Recognition of an actinomycete phosphotransferase by a minibinder

A surface that mixes hydrocarbon with charge poses a double problem: a partner must cover the nonpolar side chains without stranding the charged ones away from water. The site studied here, on a phosphotransferase from Actinomycetes, was of this kind, and the binder was a 68-residue miniprotein. All structures and binding changes described here were predicted by computation, and none was observed experimentally.

Target sequence: MVFTDHQLSGVIDWDTASPGPRIWDLAYLAYRLVPLVGPGNPDVEGHSLSESARRLRLLCDAYGHGCEPEAVILVAVDRLRDLARFTAERATGEHDPLRSHVNIYLQDANWIATHAETLAP

Starting binder: SSLVARVFDFADRYAAENGQRVEAISPGRDKDGNRVYMVPLADKRTERVVAIVFINKRTGEIYLMKPN

Predicted structure:
């Protein structure tokens, strides 16, 4: 996945969404595309926090509608915590492999929360 | 950075001790006009918001308010 102005605008079909901003969906997209993940997530790409912040800004600018990176960051934390809770409710028993997914979501939510001001200056 | 992590850390601990669920964080202003992050806490049994945790973005002070 490559962050350029041309590639970013080609990844998202804004016309299939509601007419206004859909920050809930944008936050999950940011989580996956930047990505907004900590070192324990296998999807980690190894680039710096400043590069992640740059990519988040590009995504928000491409989305438009006055979208602010801080708002995306806060919603991303909320969404990952909600996803962790939803996944945990579906897990059966202590050794269910779904529990490793719960841990990943919570670790990433904590990572985003810890670095929020650097990611969204 | 640490403001969001700190307010969730406090909210999680308080909610666990009081049978509450941590709800969505949002930015806002407190009654004195300070910029804050707000984290509502809901009672798990009634699902009503019973407290809101605040962190002052300028000072980092954390405080809790219970609606009447």
């Amino acid at each position: 996945m490559v962050f350029t102005d041309h590639q970013l605008s080609g990844v998202i079909d804004w016309d299939t969404a509601s007419p206004g901003p859909r920050i809930w969906d944008l936050a999950y997209l940011a989580y996956r595309l930047v990505p907004l993940v900590g070192p324990g997530n296998p999807d980690v790409e190894g680039h710096s926090l400043s590069e992640s912040a740059r990519r988040l800004r590009l995504l928000c600018d491409a989305y438009g509608h006055g979208c602010e990176p801080e708002a995306v960051i806060l919603v991303a934390v909320d969404r990952l915590r909600d996803l962790a809770r939803f996944t945990a409710e579906r897990a059966t028993g202590e050794h269910d492999p779904l529990r490793s997914h719960v841990n990943i979501y919570l670790q990433d939510a904590n990572w985003i929360a810890t670095h929020a001001e650097t990611l969204a200056p | 950075s640490s403001l969001v992590a700190r307010v969730f850390d406090f909210a999680d601990r308080y909610a666990a001790e009081n049978g509450q669920r941590v709800e969505a964080i949002s930015p806002g202003r407190d009654k004195d006009g300070n910029r804050v992050y707000m984290v509502p806490l809901a009672d798990k049994r009634t699902e009503r918001v019973v407290a809101i945790v605040f962190i002052n973005k300028r000072t980092g002070e954390i405080y809790l308010m219970k609606p009447n």

The target's helices presented nonpolar Leu74, Val77, Ala113 and Ala116 among acidic Glu70, Asp78 and Glu117 and basic Arg81 and Arg85. Its loops carried Phe3, His6, Ile12 and Trp14. Each mutant was compared with the parent sequence, meaning the best design up to that point, and all changes were made in the binder.

1. S1E+F8L altered the N-terminus and first helix. Ser1 had grazed the target's Thr114 and Glu117, while Phe8 had rested against its Val77 and Arg81. Following these changes, the binder was predicted to bind about as tightly as the parent sequence, which was retained. Glu1 found no lasting partner, and the smaller Leu8 only brushed target Val77, Arg81 and Ala113. The binder moved, losing the backbone hydrogen bond from its Ile25 to target Asp78.

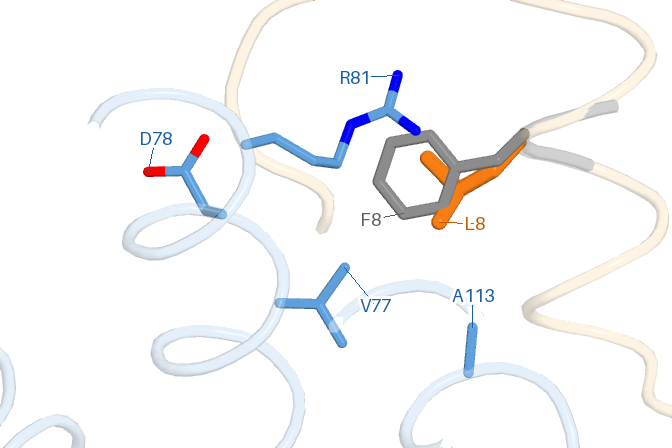
F8L beside target Val77, Asp78, Arg81 and Ala113, with the old side chain gray, the new one orange and target residues blue. The close-ups each come from a single predicted structure, whose polar contacts are dashed; a bond that most other predictions lack is treated as absent in the text.

2. E23R reversed the charge of a loop residue that had no persistent contact with the target. With this change the binder bound more weakly in the model, and the mutant was set aside. In an altered pose, Arg23 just reached target Asp78, and binder Val49 met target Trp14. An arginine near a carboxylate would ordinarily seem favorable, so the contacts did not explain the loss.

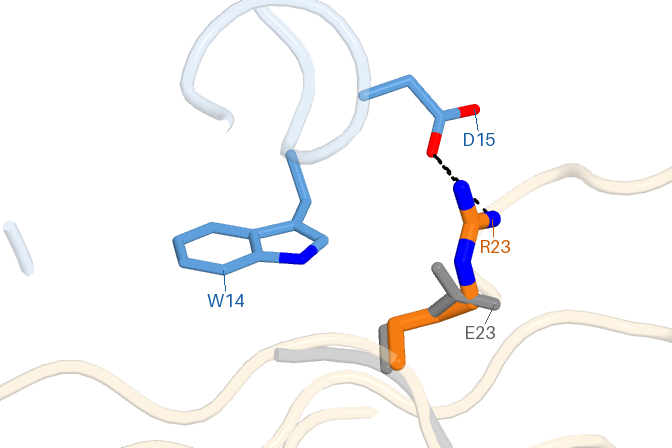
E23R near target Trp14 and Asp15, with the old binder superimposed on the new pose.

3. S1P+D12E replaced Ser1, lightly touching target Thr114 and Glu117, and helical Asp12, which formed a salt bridge with target Arg81. The computed change in binding was a large decrease. No reliable complex emerged. Glutamate keeps the charge but adds a methylene group, which may have misplaced the carboxylate, although the proline could also have been responsible.

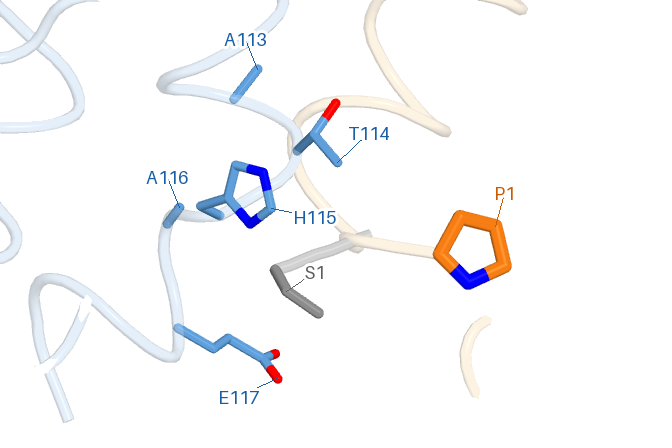
S1P near target residues Ala113 to Glu117, with the mutant laid onto the parent's pose.

4. F8D+V22Q changed Phe8, which lay against target Val77 and Arg81, and Val22, a strand residue at the fringe of target Arg81 and Arg85. The predicted outcome was a large loss of binding, and the binder could not be placed with confidence. A carboxylate beside Val77 might have been costly to strip of water, but its effect was not separated from that of Gln22.

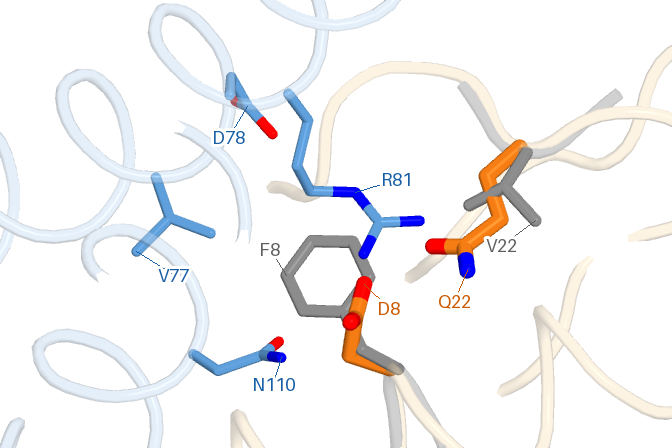
F8D+V22Q with target Val77, Asp78, Arg81 and Asn110, overlaid on the parent's pose.

5. F8L+E23R combined two earlier changes, at the ring covering target Val77 and Arg81 and at the unengaged loop glutamate. This mutant was predicted to be the stronger binder and became the parent sequence. Leu8 skimmed target Val77, Arg81 and Ala113, and Arg23 skimmed target Asp78; the binder shifted and its Ile25 lost the backbone hydrogen bond. Since E23R alone had been unfavorable, leucine evidently helped in its presence, although these sparse contacts did not show how.

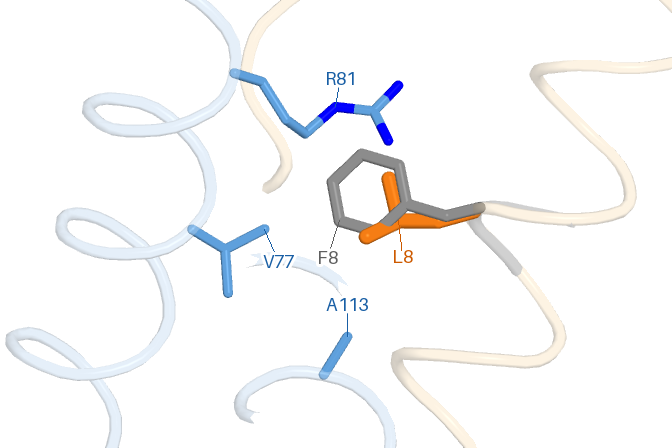
F8L with target Val77, Arg81 and Ala113, the old binder being superimposed on the new pose.

6. V49P+P67R changed two loop residues, neither in sustained contact with the target. Following these changes, the binder was predicted to bind more tightly, and both were carried forward. Arg67 lay against target Trp14, while Pro49 remained unengaged. In the adjusted pose, binder Phe10 met target Met1 and Phe3, and binder Ile25 regained its hydrogen bond as Ala24 loosened from target Asp78. Arginine can form a cation–π interaction with an indole, a plausible source of the gain, but proline might also have helped by stiffening its loop.

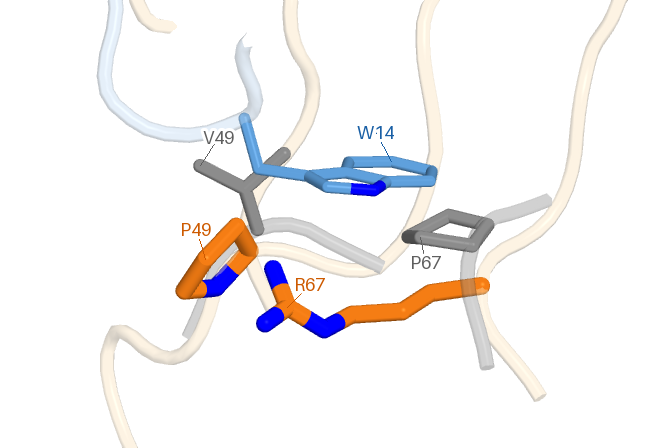
P67R and V49P around target Trp14, with the old binder superimposed on the new pose.

7. A5E replaced a helical alanine that sat against target Ala113. The mutant bound far more weakly in the model, which gave no dependable arrangement of the two proteins. Contact between alanines implies a close approach, probably leaving neither room nor water for a longer, charged side chain.

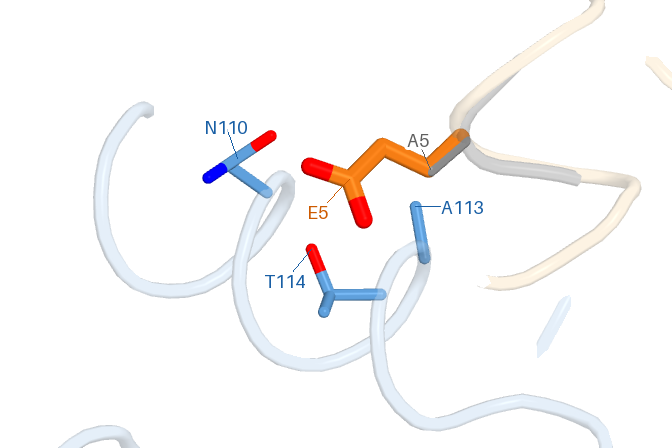
A5E near target Asn110, Ala113 and Thr114, overlaid on the parent's pose.

8. L3Y+K66R changed Leu3, whose backbone hydrogen-bonded to target Glu117, and Lys66, which grazed target His6 and Trp14. The computed change in binding was negligible, and the parent sequence stood. Tyr3 kept the hydrogen bond, as suits a main-chain interaction. Arg66 lightly touched target Asp5, Gln7 and Trp14, while binder Phe10 left target Met1. Exchanging one peripheral cation for another apparently mattered little.

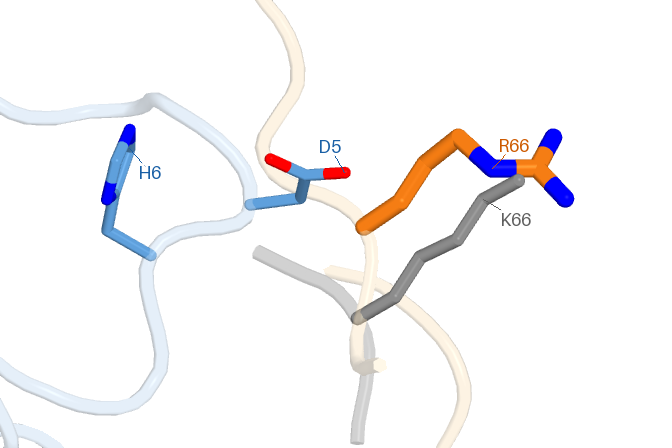
K66R beside target Asp5 and His6.

9. D12E+A24F altered the salt-bridge partner of target Arg81 and a loop alanine that just touched target Asp78. The predicted outcome was a severe loss of binding, with no credible complex. The phenyl ring may have crowded Asp78. D12E had now appeared in two such losses, which cast suspicion on it without isolating it.

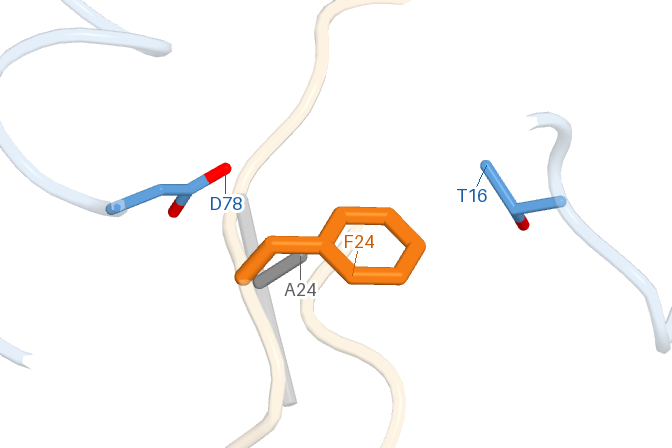
A24F near target Thr16 and Asp78, overlaid on the parent's pose.

10. Y37L replaced a strand tyrosine that hydrogen-bonded to target Glu70 and lay against both Glu70 and Leu74. Relative to the parent sequence, this mutant was the weaker predicted binder. Leu37 scarcely reached either residue. The binder moved, separating its Phe10 from target Met1 and Phe3 and its Tyr63 from target Thr4. Tyrosine probably suited this boundary by offering a ring to the leucine and a hydroxyl to the carboxylate.

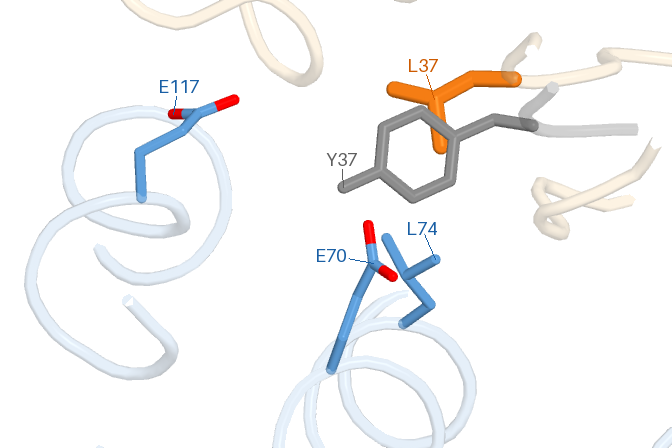
Y37L with target Glu70, Leu74 and Glu117.

11. L3M+R67D changed Leu3, bonded through its backbone to target Glu117, and Arg67, which lay on target Trp14. Following these changes, the binder was expected to bind much less tightly. Met3 preserved the hydrogen bond, but Asp67 abandoned the tryptophan and merely brushed target Leu8. A short anion is a poor partner for an electron-rich ring, making R67D the likelier, though unproven, cause.

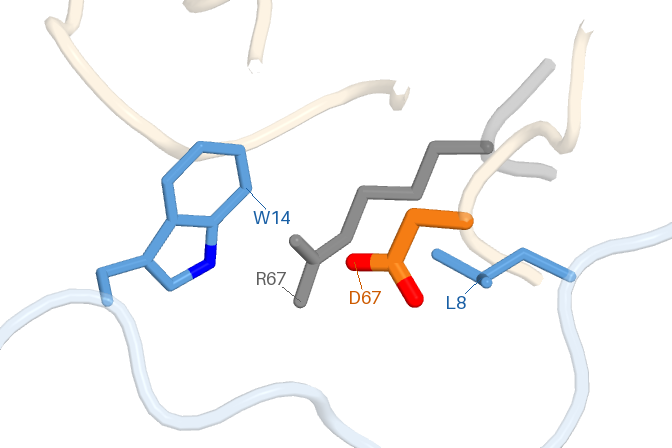
R67D near target Leu8 and Trp14.

12. S1N+R67V replaced Ser1, at the edge of target Glu117, and again Arg67, the partner of target Trp14. The mutant bound more weakly in the model and was not kept. Asn1 made no lasting contact, Val67 settled against target Met1, and binder Pro40 met Trp14. These nonpolar contacts may have only partly compensated for the arginine, although Asn1 could have contributed to the loss.

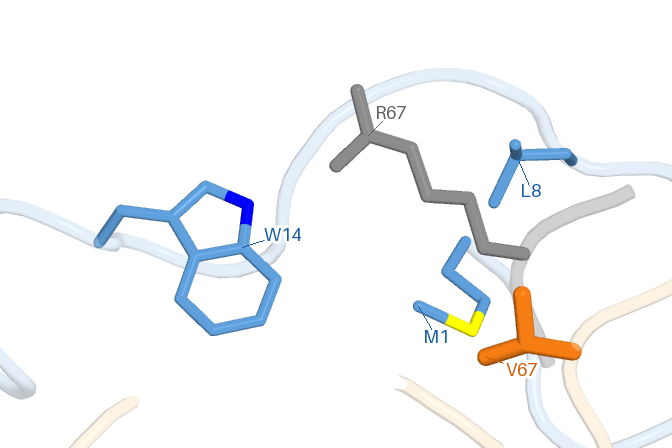
R67V with target Met1, Leu8 and Trp14.

13. L8M+M65A changed Leu8, in light contact with target Val77, Arg81 and Ala113, and Met65, a strand residue resting on target Ile12. The computed change in binding was a steep decrease, and the binder's placement became uncertain. Truncation to alanine could have uncovered Ile12, but a penalty from the more flexible Met8 could not be excluded.

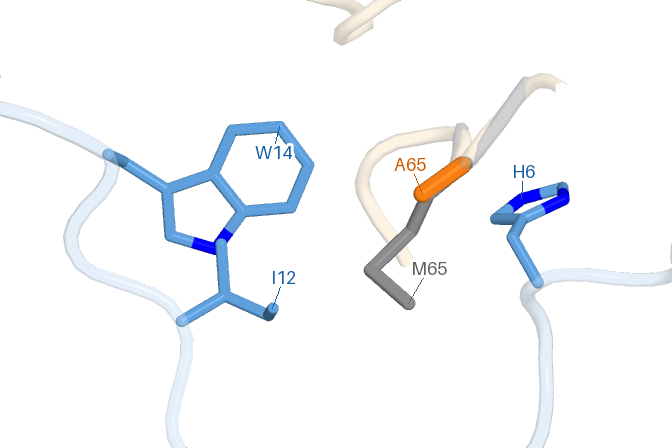
M65A near target His6, Ile12 and Trp14, overlaid on the parent's pose.

14. L64W enlarged a strand residue that had only grazed target Thr4 and His6. The predicted outcome was a large loss of binding, with no trustworthy bound structure. The indole may have been too bulky for the interface or for the binder's own fold; the slight original contacts could not distinguish these explanations.

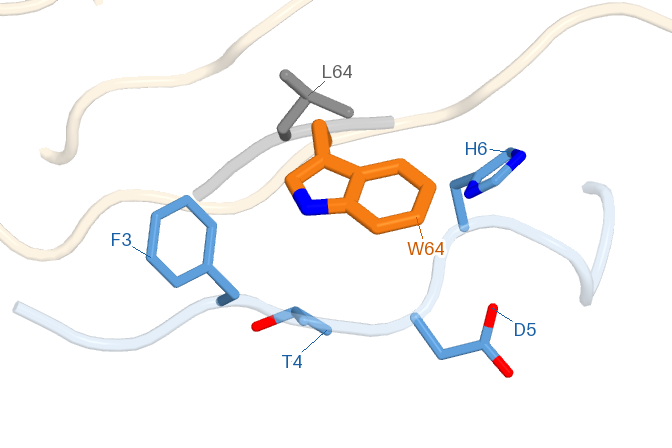
L64W near target Phe3, Thr4, Asp5 and His6, overlaid on the parent's pose.

15. S1Q lengthened the terminal residue that had skimmed target Glu117. This mutant was the stronger binder in the prediction and became the parent sequence. Gln1 had no stable partner, and a shift of the binder parted its Phe10 from target Met1 and Phe3 and its Tyr63 from target Thr4. The contacts did not account for the gain. The same ones had been lost with Y37L, so they were a poor guide to outcome.

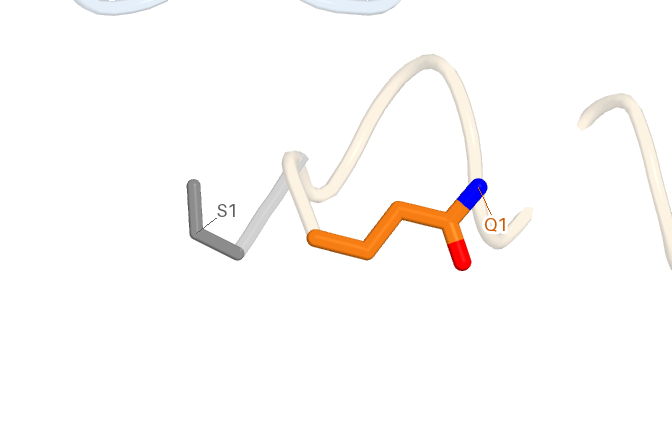
S1Q, with no target residue close enough to be drawn.

16. V4Q+N68Y changed helical Val4, nestled among target Leu74, Ala113 and Ala116, and terminal Asn68, which brushed target Phe3. Following these changes, the binder was predicted to bind far less tightly, and no convincing complex was found. A longer, polar amide would be expected to fit that nonpolar patch poorly, although Tyr68 was not tested separately.

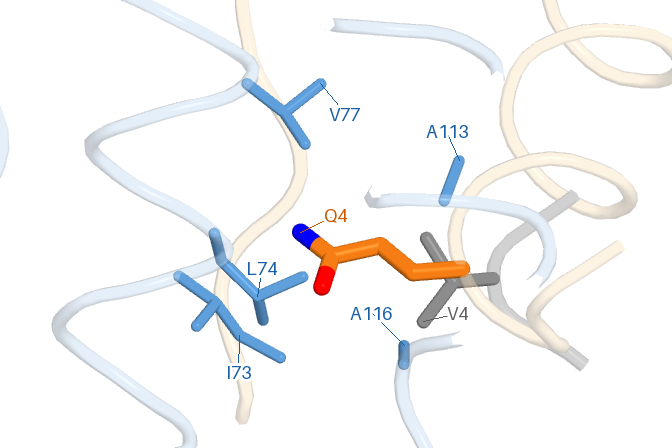
V4Q among target Ile73, Leu74, Val77, Ala113 and Ala116, overlaid on the parent's pose.

17. P49L+L64F replaced Pro49, which by now rested on target Trp14, and Leu64, which no longer touched the target consistently. The mutant bound much more weakly in the model and had no well-defined position. Losing proline may have loosened the loop at Trp14. Alternatively, as with L64W, an aromatic ring may not have fitted at binder position 64.

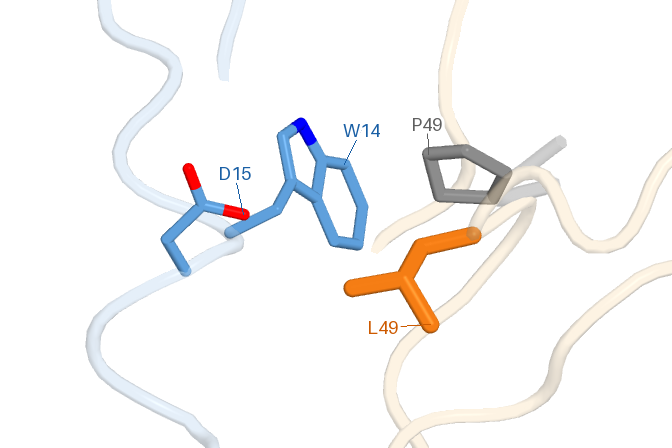
P49L beside target Trp14 and Asp15.

18. D12H+I25L changed Asp12, paired with target Arg81, and Ile25, which lay against target Leu74 and hydrogen-bonded through its backbone to target Asp78. The computed change in binding was a large decrease, without a reliable complex. Histidine could not supply the negative charge, and leucine's different branching may have disturbed the loop. Either could have been responsible.

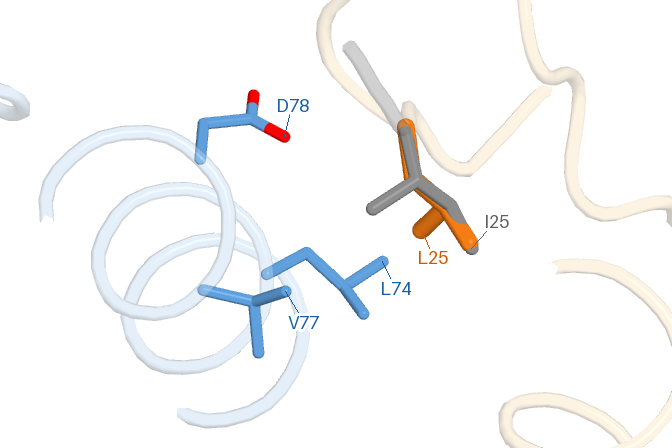
I25L near target Leu74, Val77 and Asp78, overlaid on the parent's pose.

The best design was mutant 15, carrying S1Q+F8L+E23R+V49P+P67R. It was predicted to bind far better than the starting binder, through a confidently modelled interface.

Final binder: QSLVARVLDFADRYAAENGQRVRAISPGRDKDGNRVYMVPLADKRTERPVAIVFINKRTGEIYLMKRN

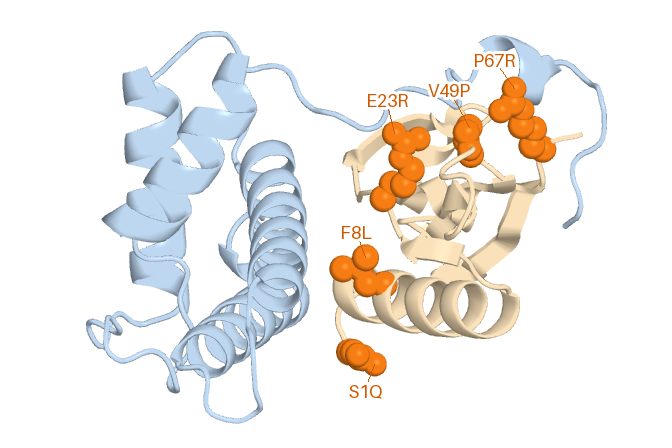
The final complex, with the target pale blue, the binder pale orange and side chains that differ from the start as orange spheres.

At the target's helices, the predictions favored compact nonpolar side chains: binder Val4 and Ala5 against target Ala113, with Val4, Ile25 and Pro27 covering target Leu74. Leucine was preferred at binder position 8 when Arg23 was present. Matched polar groups accompanied these contacts, with binder Tyr37 and Lys57 engaging target Glu70, the backbone of binder Ile25 bonding to target Asp78, and binder Asp12 pairing with target Arg81.

At the target's loops, the favored design placed Pro49, Ile52 and Arg67 against target Trp14, whose backbone hydrogen-bonded to binder Arg23. Binder Ile52 and Phe54 covered target Ile12, and binder Met65 met target Phe3.

Single changes argued most directly against glutamate at binder position 5, leucine at 37 and tryptophan at 64. Paired changes suggested, less securely, avoiding a polar residue at 4, an acid at 8 or 67, bulk at 24, truncation at 65 and any replacement of Asp12. Overall, the predictions favored a close nonpolar fit, complementary partners for the target's Glu70 and Arg81, and arginine beside its Trp14.